# Mutating a nanobody against a Chloroflexota Hsp20 protein

The target is an Hsp20/alpha crystallin family protein from Chloroflexota.

Target sequence: MIRSTRTHRPPTDVIELADKILVLVEIAGMQTEDLNISLHEKRLTISGRRKKPEHHQAAYHQLEIGFGDFKVELDLPWTIEKDDVTATYEAGLLAVELPRKTSRTIPIVDVSGDA

Starting nanobody, numbered sequentially along the chain: QVQLVESGGGSVQAGGSLRLSCAASGSISSFNAVGWFRQAPGKEREGVAALILIFGSTYYADSVKGRFTVSLDNAKNTVYLQMNSLKPEDTALYYCAANKNRVRNRIRVEDFDYWGQGTQVTVSA

The predicted pose of the binder on its target:
């Protein structure tokens, strides 16, 4: 019997905002140390391993949760400085912020009511 | 509330070694980053070494690369700083720090939320 390794791709939102790209990955049940975020030029890779709980003497009737290795790979529209990437993991949601360079057209700036 | 308690500081002659420990009241593996800062008299607090857990990377200041090693013992919920080949310029108050919020793939004082009280390291010539 040939066995293949399957890599899960968790639900992922990619949101372009005025000053950044926000990547949201729904991946519950992780410790931060089990996550890996890497950036090489324009390729963002988010990966890790979600450990499957062991259940002694179980009979499984429905299995839909994507335990095991997972990976999200994204090709970004521009090169991001690795030191400028920020991330947080809370309540099963991984948020990665990739700052947008604003070296092109300067947006309209509201100067907060100053004359 | 997370508490961080450093230990292992002391006096040592140049060329010697020390290992600092940082015990946490909460699970260290759930932080986004954990590591060590130091502050010498009259100087600003600076990053020394850190585990940037969310990025799976390790940071070392240039002045300590090859001499210091940061590590995590999950079973003891403790972060260590192994300091070898100590120099008088390593003399400082060493702080354990942790970050549970947004973190960059580098370390800065303002990015860390939890701090220990500090442990003194003195290296005599």
């Amino acid at each position: 019997m040939i066995r293949s390794t399957r890599t899960h791709r968790p639900p992922t939102d990619v949101i372009e905002l005025a000053d950044k790209i926000l990547v949201l990955v729904e991946i519950a049940g992780m410790q931060t140390e089990d996550l890996n975020i890497s950036l090489h030029e324009k390729r963002l890779t988010i990966s890790g391993r979600r450990k499957k709980p062991e259940h002694h003497q179980a009979a499984y009737h429905q299995l839909e949760i994507g335990f095991g290795d997972f990976k999200v790979e994204l090709d970004l529209p521009w090169t991001i400085e690795k030191d400028d990437v920020t991330a947080t993991y809370e309540a099963g949601l991984l948020a990665v912020e990739l700052p947008r360079k604003t070296s092109r057209t300067i947006p309209i700036v509201d100067v907060s009511g100053d004359a | 509330q997370v508490q961080l308690v450093e230990s292992g500081g002391g006096s040592v002659q140049a060329g010697g070694s020390l290992r600092l420990s940082c015990a946490a009241s909460g699970s260290i593996s759930s932080f986004n980053a954990v590591g060590w800062f130091r502050q010498a008299p009259g100087k600003e607090r600076e990053g020394v070494a850190a585990l940037i857990l969310i990025f799976g990377s390790t940071y070392y200041a240039d002045s300590v690369k090859g001499r210091f090693t940061v590590s995590l013992d999950n079973a003891k919920n403790t972060v260590y700083l192994q300091m070898n080949s100590l120099k008088p310029e390593d003399t400082a108050l060493y702080y354990c720090a942790a970050n549970k919020n947004r973190v960059r793939n580098r370390i800065r004082v303002e990015d860390f939320d939890y701090w220990g009280q500090g442990t003194q390291v003195t290296v005599s010539a």

All structures and binding outcomes here are computed predictions, not measurements.

## Round 1: F31I and G56S

With F31I and G56S in place, the nanobody is predicted to bind more tightly. In CDR2, G56 only grazes target L35 and N36, whereas serine's hydroxyl hydrogen-bonds to N36 and the L35 backbone. In CDR1, I31 gains a backbone hydrogen bond to target T32. Either mutation could be responsible, and both enter the parent sequence, the best design so far.

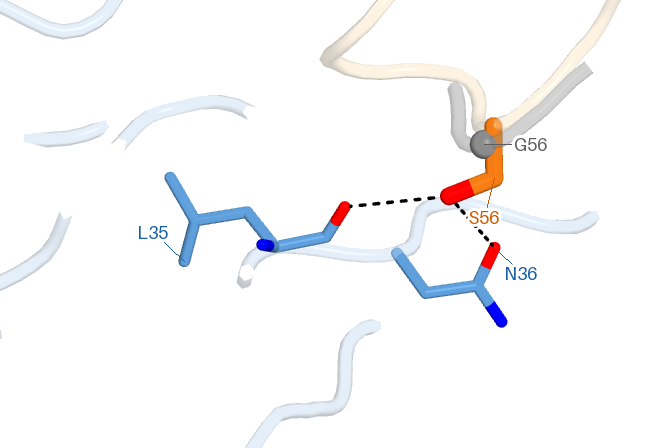
G56S beside target L35 and N36, with the old side chain gray, the new one orange and target residues blue. These views use one predicted model apiece and draw its polar contacts as dashes; the description keeps to bonds found in a majority of the models.

## Round 2: S29A and S30K

The S29A/S30K variant is modelled as a far weaker binder and is dropped. Both CDR1 serines only skim the target near T32, yet the variant cannot be placed reliably. Such light contacts don't explain the loss.

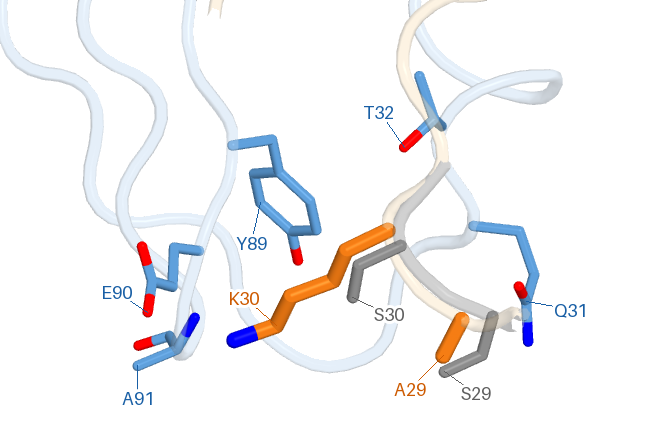
S29A and S30K overlaid on the parent's pose, near target Q31, T32 and Y89.

## Round 3: L53R, I54W and R102H

The L53R/I54W/R102H mutant is expected to bind far more avidly than the parent sequence. In CDR2, W54 spreads across target T32, L35, A87, T88 and Y89, hydrogen-bonds to the T32 backbone and pairs its own backbone with I37. Tryptophan's broad ring and NH donor seem to suit this patch between helix and strand. Next door, R53 rests against target E33.

In CDR3, H102 gives up arginine's salt bridge to target E97 and hydrogen-bonds to T88, while binder N101 gains backbone pairing with target Y89. The bonds from binder I31 to target T32 and from binder S56 to target L35 disappear. No mutation can be credited alone, and all three join the parent sequence.

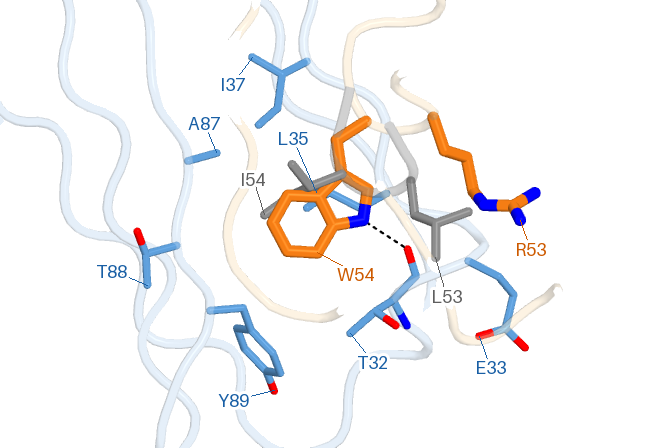
I54W and L53R with target T32, E33, L35, I37 and A87 to Y89.

## Round 4: V103G and R106K

For V103G with R106K, the predicted result is a large loss of binding, so the parent sequence stays. In CDR3, R106 forms salt bridges with target D83 and D84 and a backbone bond with D83. Lysine keeps the charge but hardly reaches D83, suggesting that arginine's forked tip matters at this acidic loop. G103 retains the backbone bond to target A87, though glycine's flexibility may carry its own cost.

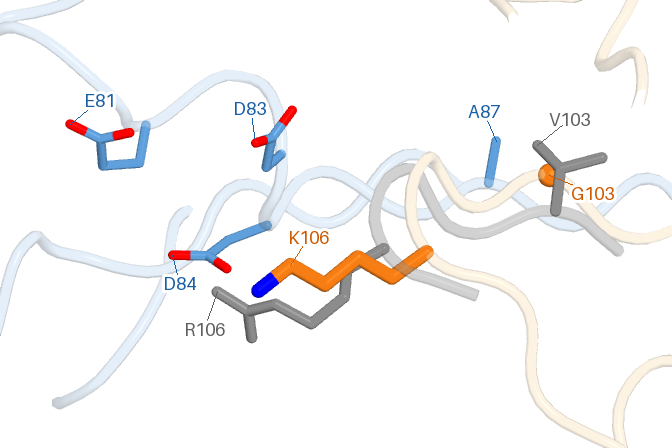
V103G and R106K with target D83, D84 and A87.

## Round 5: S29I, R53W and N105Q

Owing to S29I, R53W and N105Q, the modelled complex weakens sharply, and none is kept. The longer Q105 preserves backbone pairing with target V85 but loses asparagine's hydrogen bond to the target K82 backbone. W53 leaves target E33, I29 finds no lasting partner, and binder N32 loses its bond to target T32.

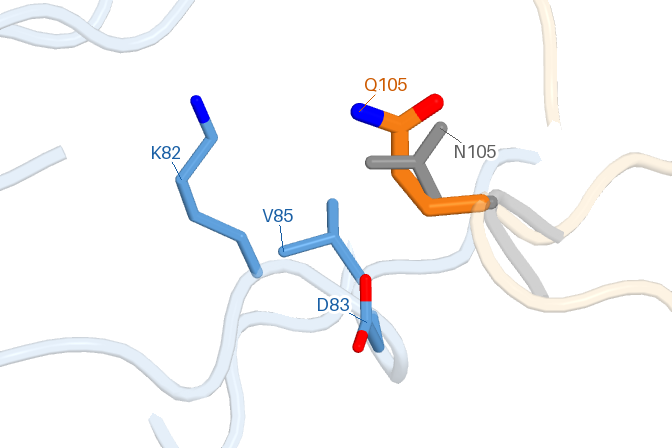
N105Q with target K82, D83 and V85.

## Round 6: W54I and K100A

The prediction for W54I with K100A is a much worse binder, and both are discarded. Isoleucine still touches target L35 and I37 but gives up tryptophan's reach across A87 to Y89 and its bond to T32. Binder position 100 has no stable contact either way, so the missing ring is the likelier cause. A new salt bridge from binder R53 to target E33 does not compensate.

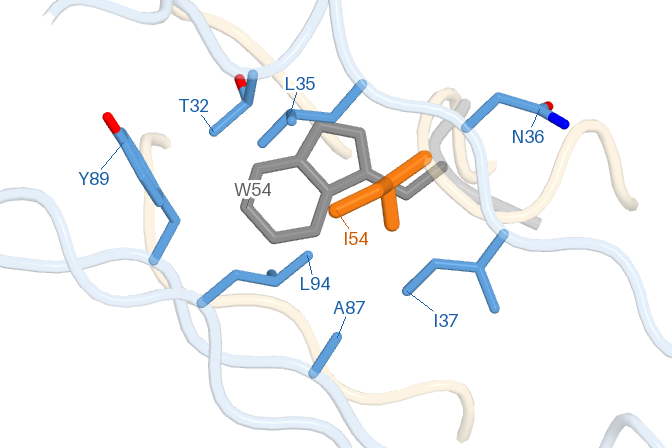
W54I among target T32, L35, I37, A87 and Y89.

## Round 7: N32Y, F55H and R106K

Once N32Y, F55H and R106K are introduced, predicted binding is far looser, and the parent sequence stands. No dependable pose emerges, leaving only the old contacts as clues. Binder F55 lies against target I37, V85, T86 and A87, a mostly nonpolar patch that probably suits histidine less well. Binder N32's bond to target T32 and R106's salt bridges are also at risk.

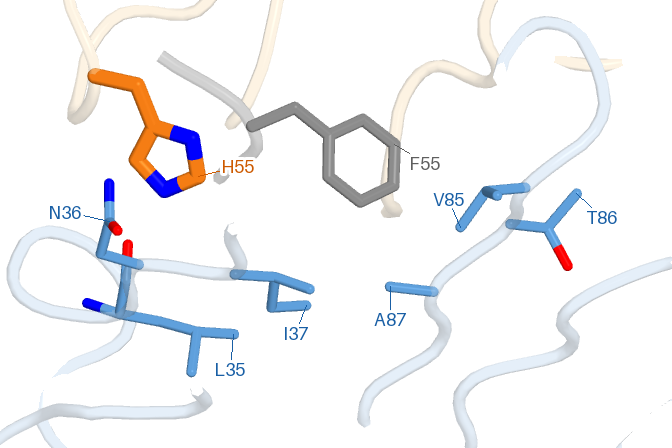
F55H overlaid on the parent's pose, near target I37 and V85 to A87.

## Round 8: N32Y, R104G and R106H

Variant N32Y/R104G/R106H is modelled as a severely compromised binder and is set aside. Its placement is uncertain. In the parent, R104 forms a salt bridge with target D84, and R106 with D83 and D84. Removing both arginines plausibly leaves that loop without its charge partners, although the bulky Y32 may contribute.

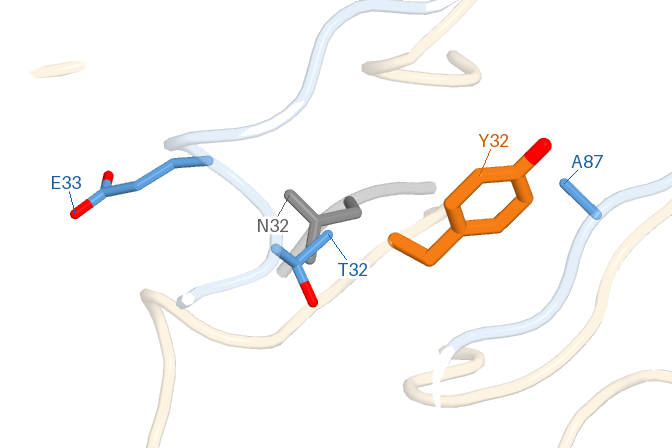
N32Y with target T32, E33 and A87.

## Round 9: S29T, N105E and R106F

The S29T/N105E/R106F mutant is expected to bind far less avidly and is not carried forward. E105 gains a salt bridge to target K82 but loses the bonds to the K82 and V85 backbones. F106 leans on target D83 with no charge to offer it, while T29 stays peripheral. The new ion pair apparently cannot replace the old polar network.

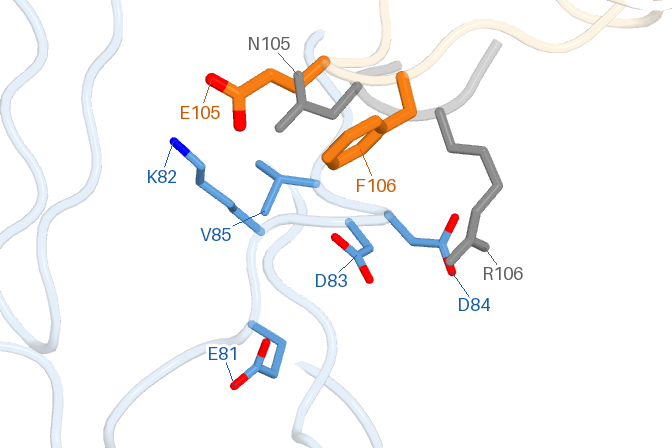
N105E and R106F beside target E81 to V85.

## Round 10: N32T, N101S and H102K

For N32T, N101S and H102K, computed binding falls far below that of the parent sequence, which is retained. S101 keeps the backbone pairing with target Y89. K102, however, loses histidine's fit against target T86 and its hydrogen bond to T88, and threonine at binder position 32 no longer engages target T32. Either loss could matter.

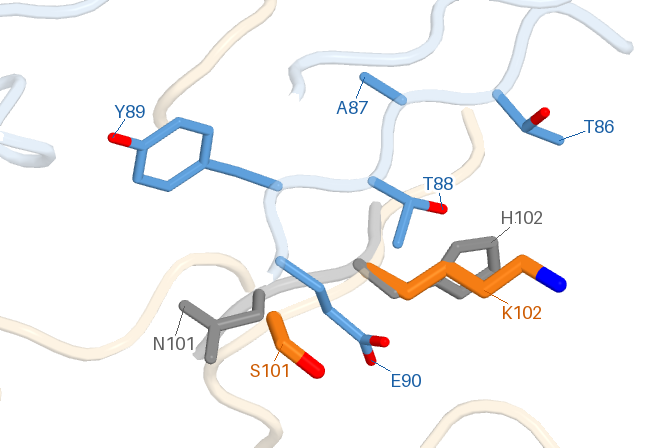
N101S and H102K along target T86 to E90.

## Round 11: N32R, F55V and R106E

With N32R, F55V and R106E, the complex is predicted to weaken greatly, so these are dropped too. Without a trustworthy pose, the reasons are tentative. Valine may be too small to cover F55's nonpolar patch, E106 would bring negative charge to target D83 and D84, and R32 may not preserve the bond to target T32.

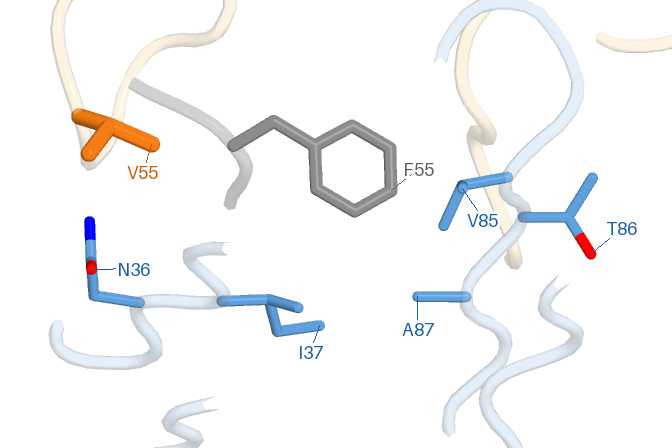
F55V overlaid on the parent's pose, near target I37 and V85 to A87.

## Round 12: R53I and N105K

R53I with N105K yields a much poorer predicted binder, and the parent sequence is unchanged. Like glutamine earlier, K105 holds the backbone pairing with target V85 but loses the bond to the K82 backbone, hinting that asparagine's short amide fits here. I53 also leaves target E33, and binder N32 and R104 lose contacts, so the cause isn't isolated.

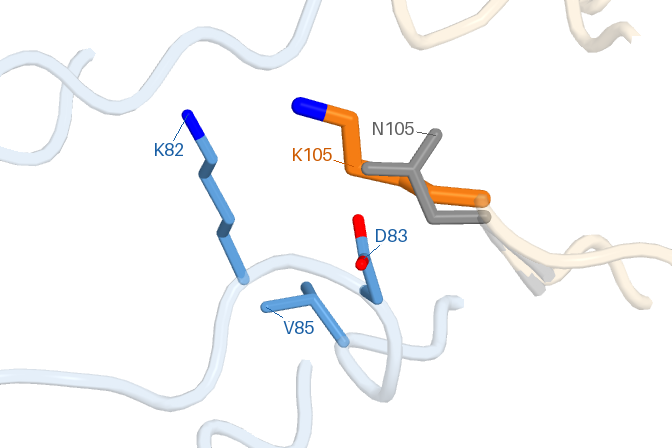
N105K with target K82, D83 and V85.

## Round 13: S29R, W54M and H102L

Once S29R, W54M and H102L are made, the nanobody is predicted to bind far more loosely, and none is kept. M54 retains nonpolar contact with target L35 and I37, and L102 with T86, but their side chains cannot make the old hydrogen bonds to target T32 and T88. CDR3 also loses bonds to the target backbone at K82, D83 and Y89. New salt bridges from binder R29 and R53 to target E33 don't rescue it.

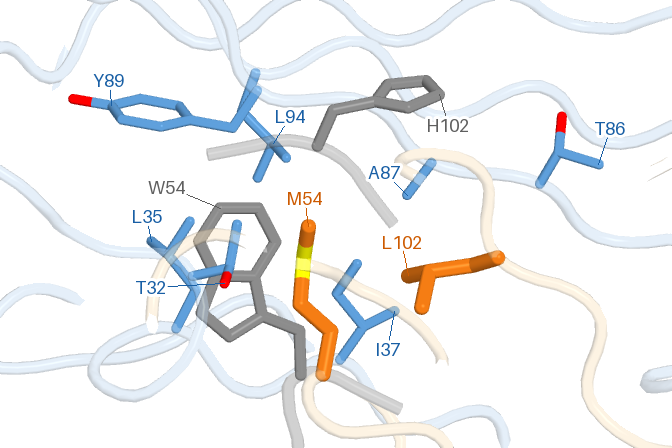
W54M and H102L with target T32, L35, I37, T86 and L94.

## Round 14: W54F, F55L and N101I

Variant W54F/F55L/N101I is computed to be a far weaker binder and is rejected. It settles into no convincing pose. The CDR2 mutations look conservative, but both shrink the nonpolar surface, and F54 lacks the NH that can bond to target T32. Branched I101 might also disturb pairing with target Y89.

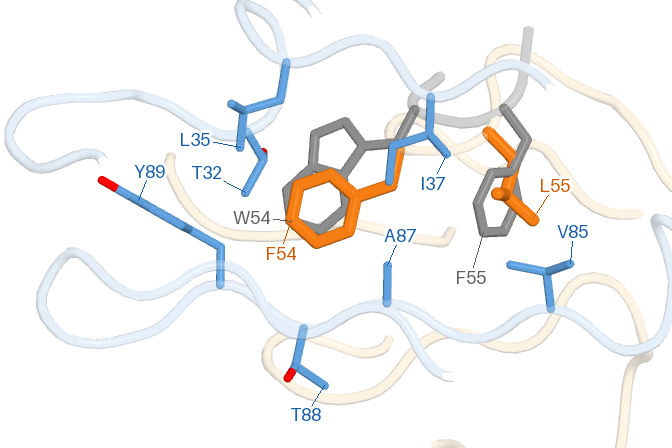
W54F and F55L with target T32, L35, I37, V85 and A87 to Y89.

## Round 15: F55I, N101F and V103L

The F55I/N101F/V103L mutant is expected to bind much less avidly, leaving the parent sequence in place. Its binding geometry is unresolved. Binder N101 and V103 meet target Y89 and A87 through their backbones, which says little about side-chain preference. As in the other variants at position 55, losing the phenyl ring is a plausible cause.

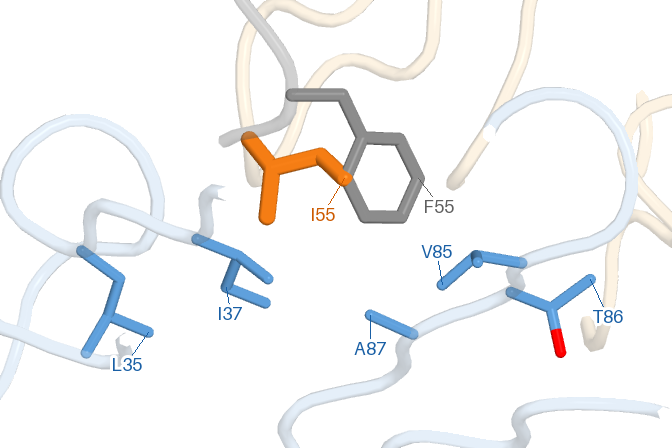
F55I with target L35, I37 and V85 to A87.

## Round 16: S29T and R53K

For S29T with R53K, predicted binding is about level with the parent sequence, which is kept. T29 brushes target E33 just as serine does, while K53 leaves E33 and only skims target L35 and N36. That E33 contact therefore looks dispensable, which shifts suspicion in rounds 5 and 12 toward binder position 105, though hydrophobic residues at 53 could carry their own penalty.

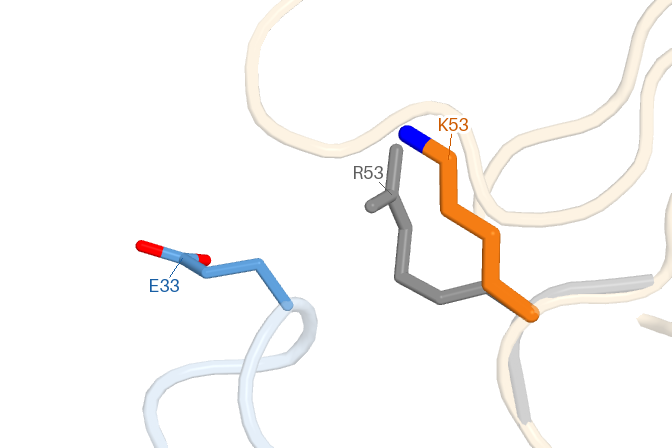
R53K beside target E33.

## The resulting design

The best design is the round 3 sequence, carrying F31I, L53R, I54W, G56S and R102H. It is predicted to bind far better than the starting nanobody, with a confidently modelled interface.

Its sequence: QVQLVESGGGSVQAGGSLRLSCAASGSISSINAVGWFRQAPGKEREGVAALIRWFSSTYYADSVKGRFTVSLDNAKNTVYLQMNSLKPEDTALYYCAANKNHVRNRIRVEDFDYWGQGTQVTVSA

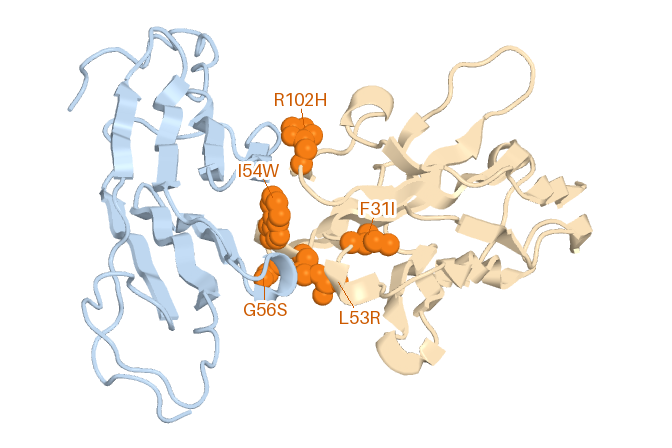
The whole complex, with the target pale blue, the binder pale orange and side chains that differ from the start as orange spheres.

## What this target wants from a binder

The predictions favor large aromatics in CDR2: W54 to span target T32, L35 and A87 to Y89 while donating a hydrogen bond, and F55 to cover the patch around target I37 and V85. Small polar side chains at binder N32 and S56 add bonds to target T32 and N36.

In CDR3, they favor a backbone that runs alongside the target's, with binder N101, V103, N105 and R106 pairing with target Y89, A87, V85 and D83, respectively. The preferred side chains are histidine at 102 for target T88, asparagine at 105 for the target K82 backbone, and arginines at 104 and 106 for the acidic loop.

They disfavor shrinking the aromatics, replacing R106 even with lysine, and trading hydrogen bonds for salt bridges to target E33 or K82. Because every variant combines mutations, each of these single-position preferences remains an inference.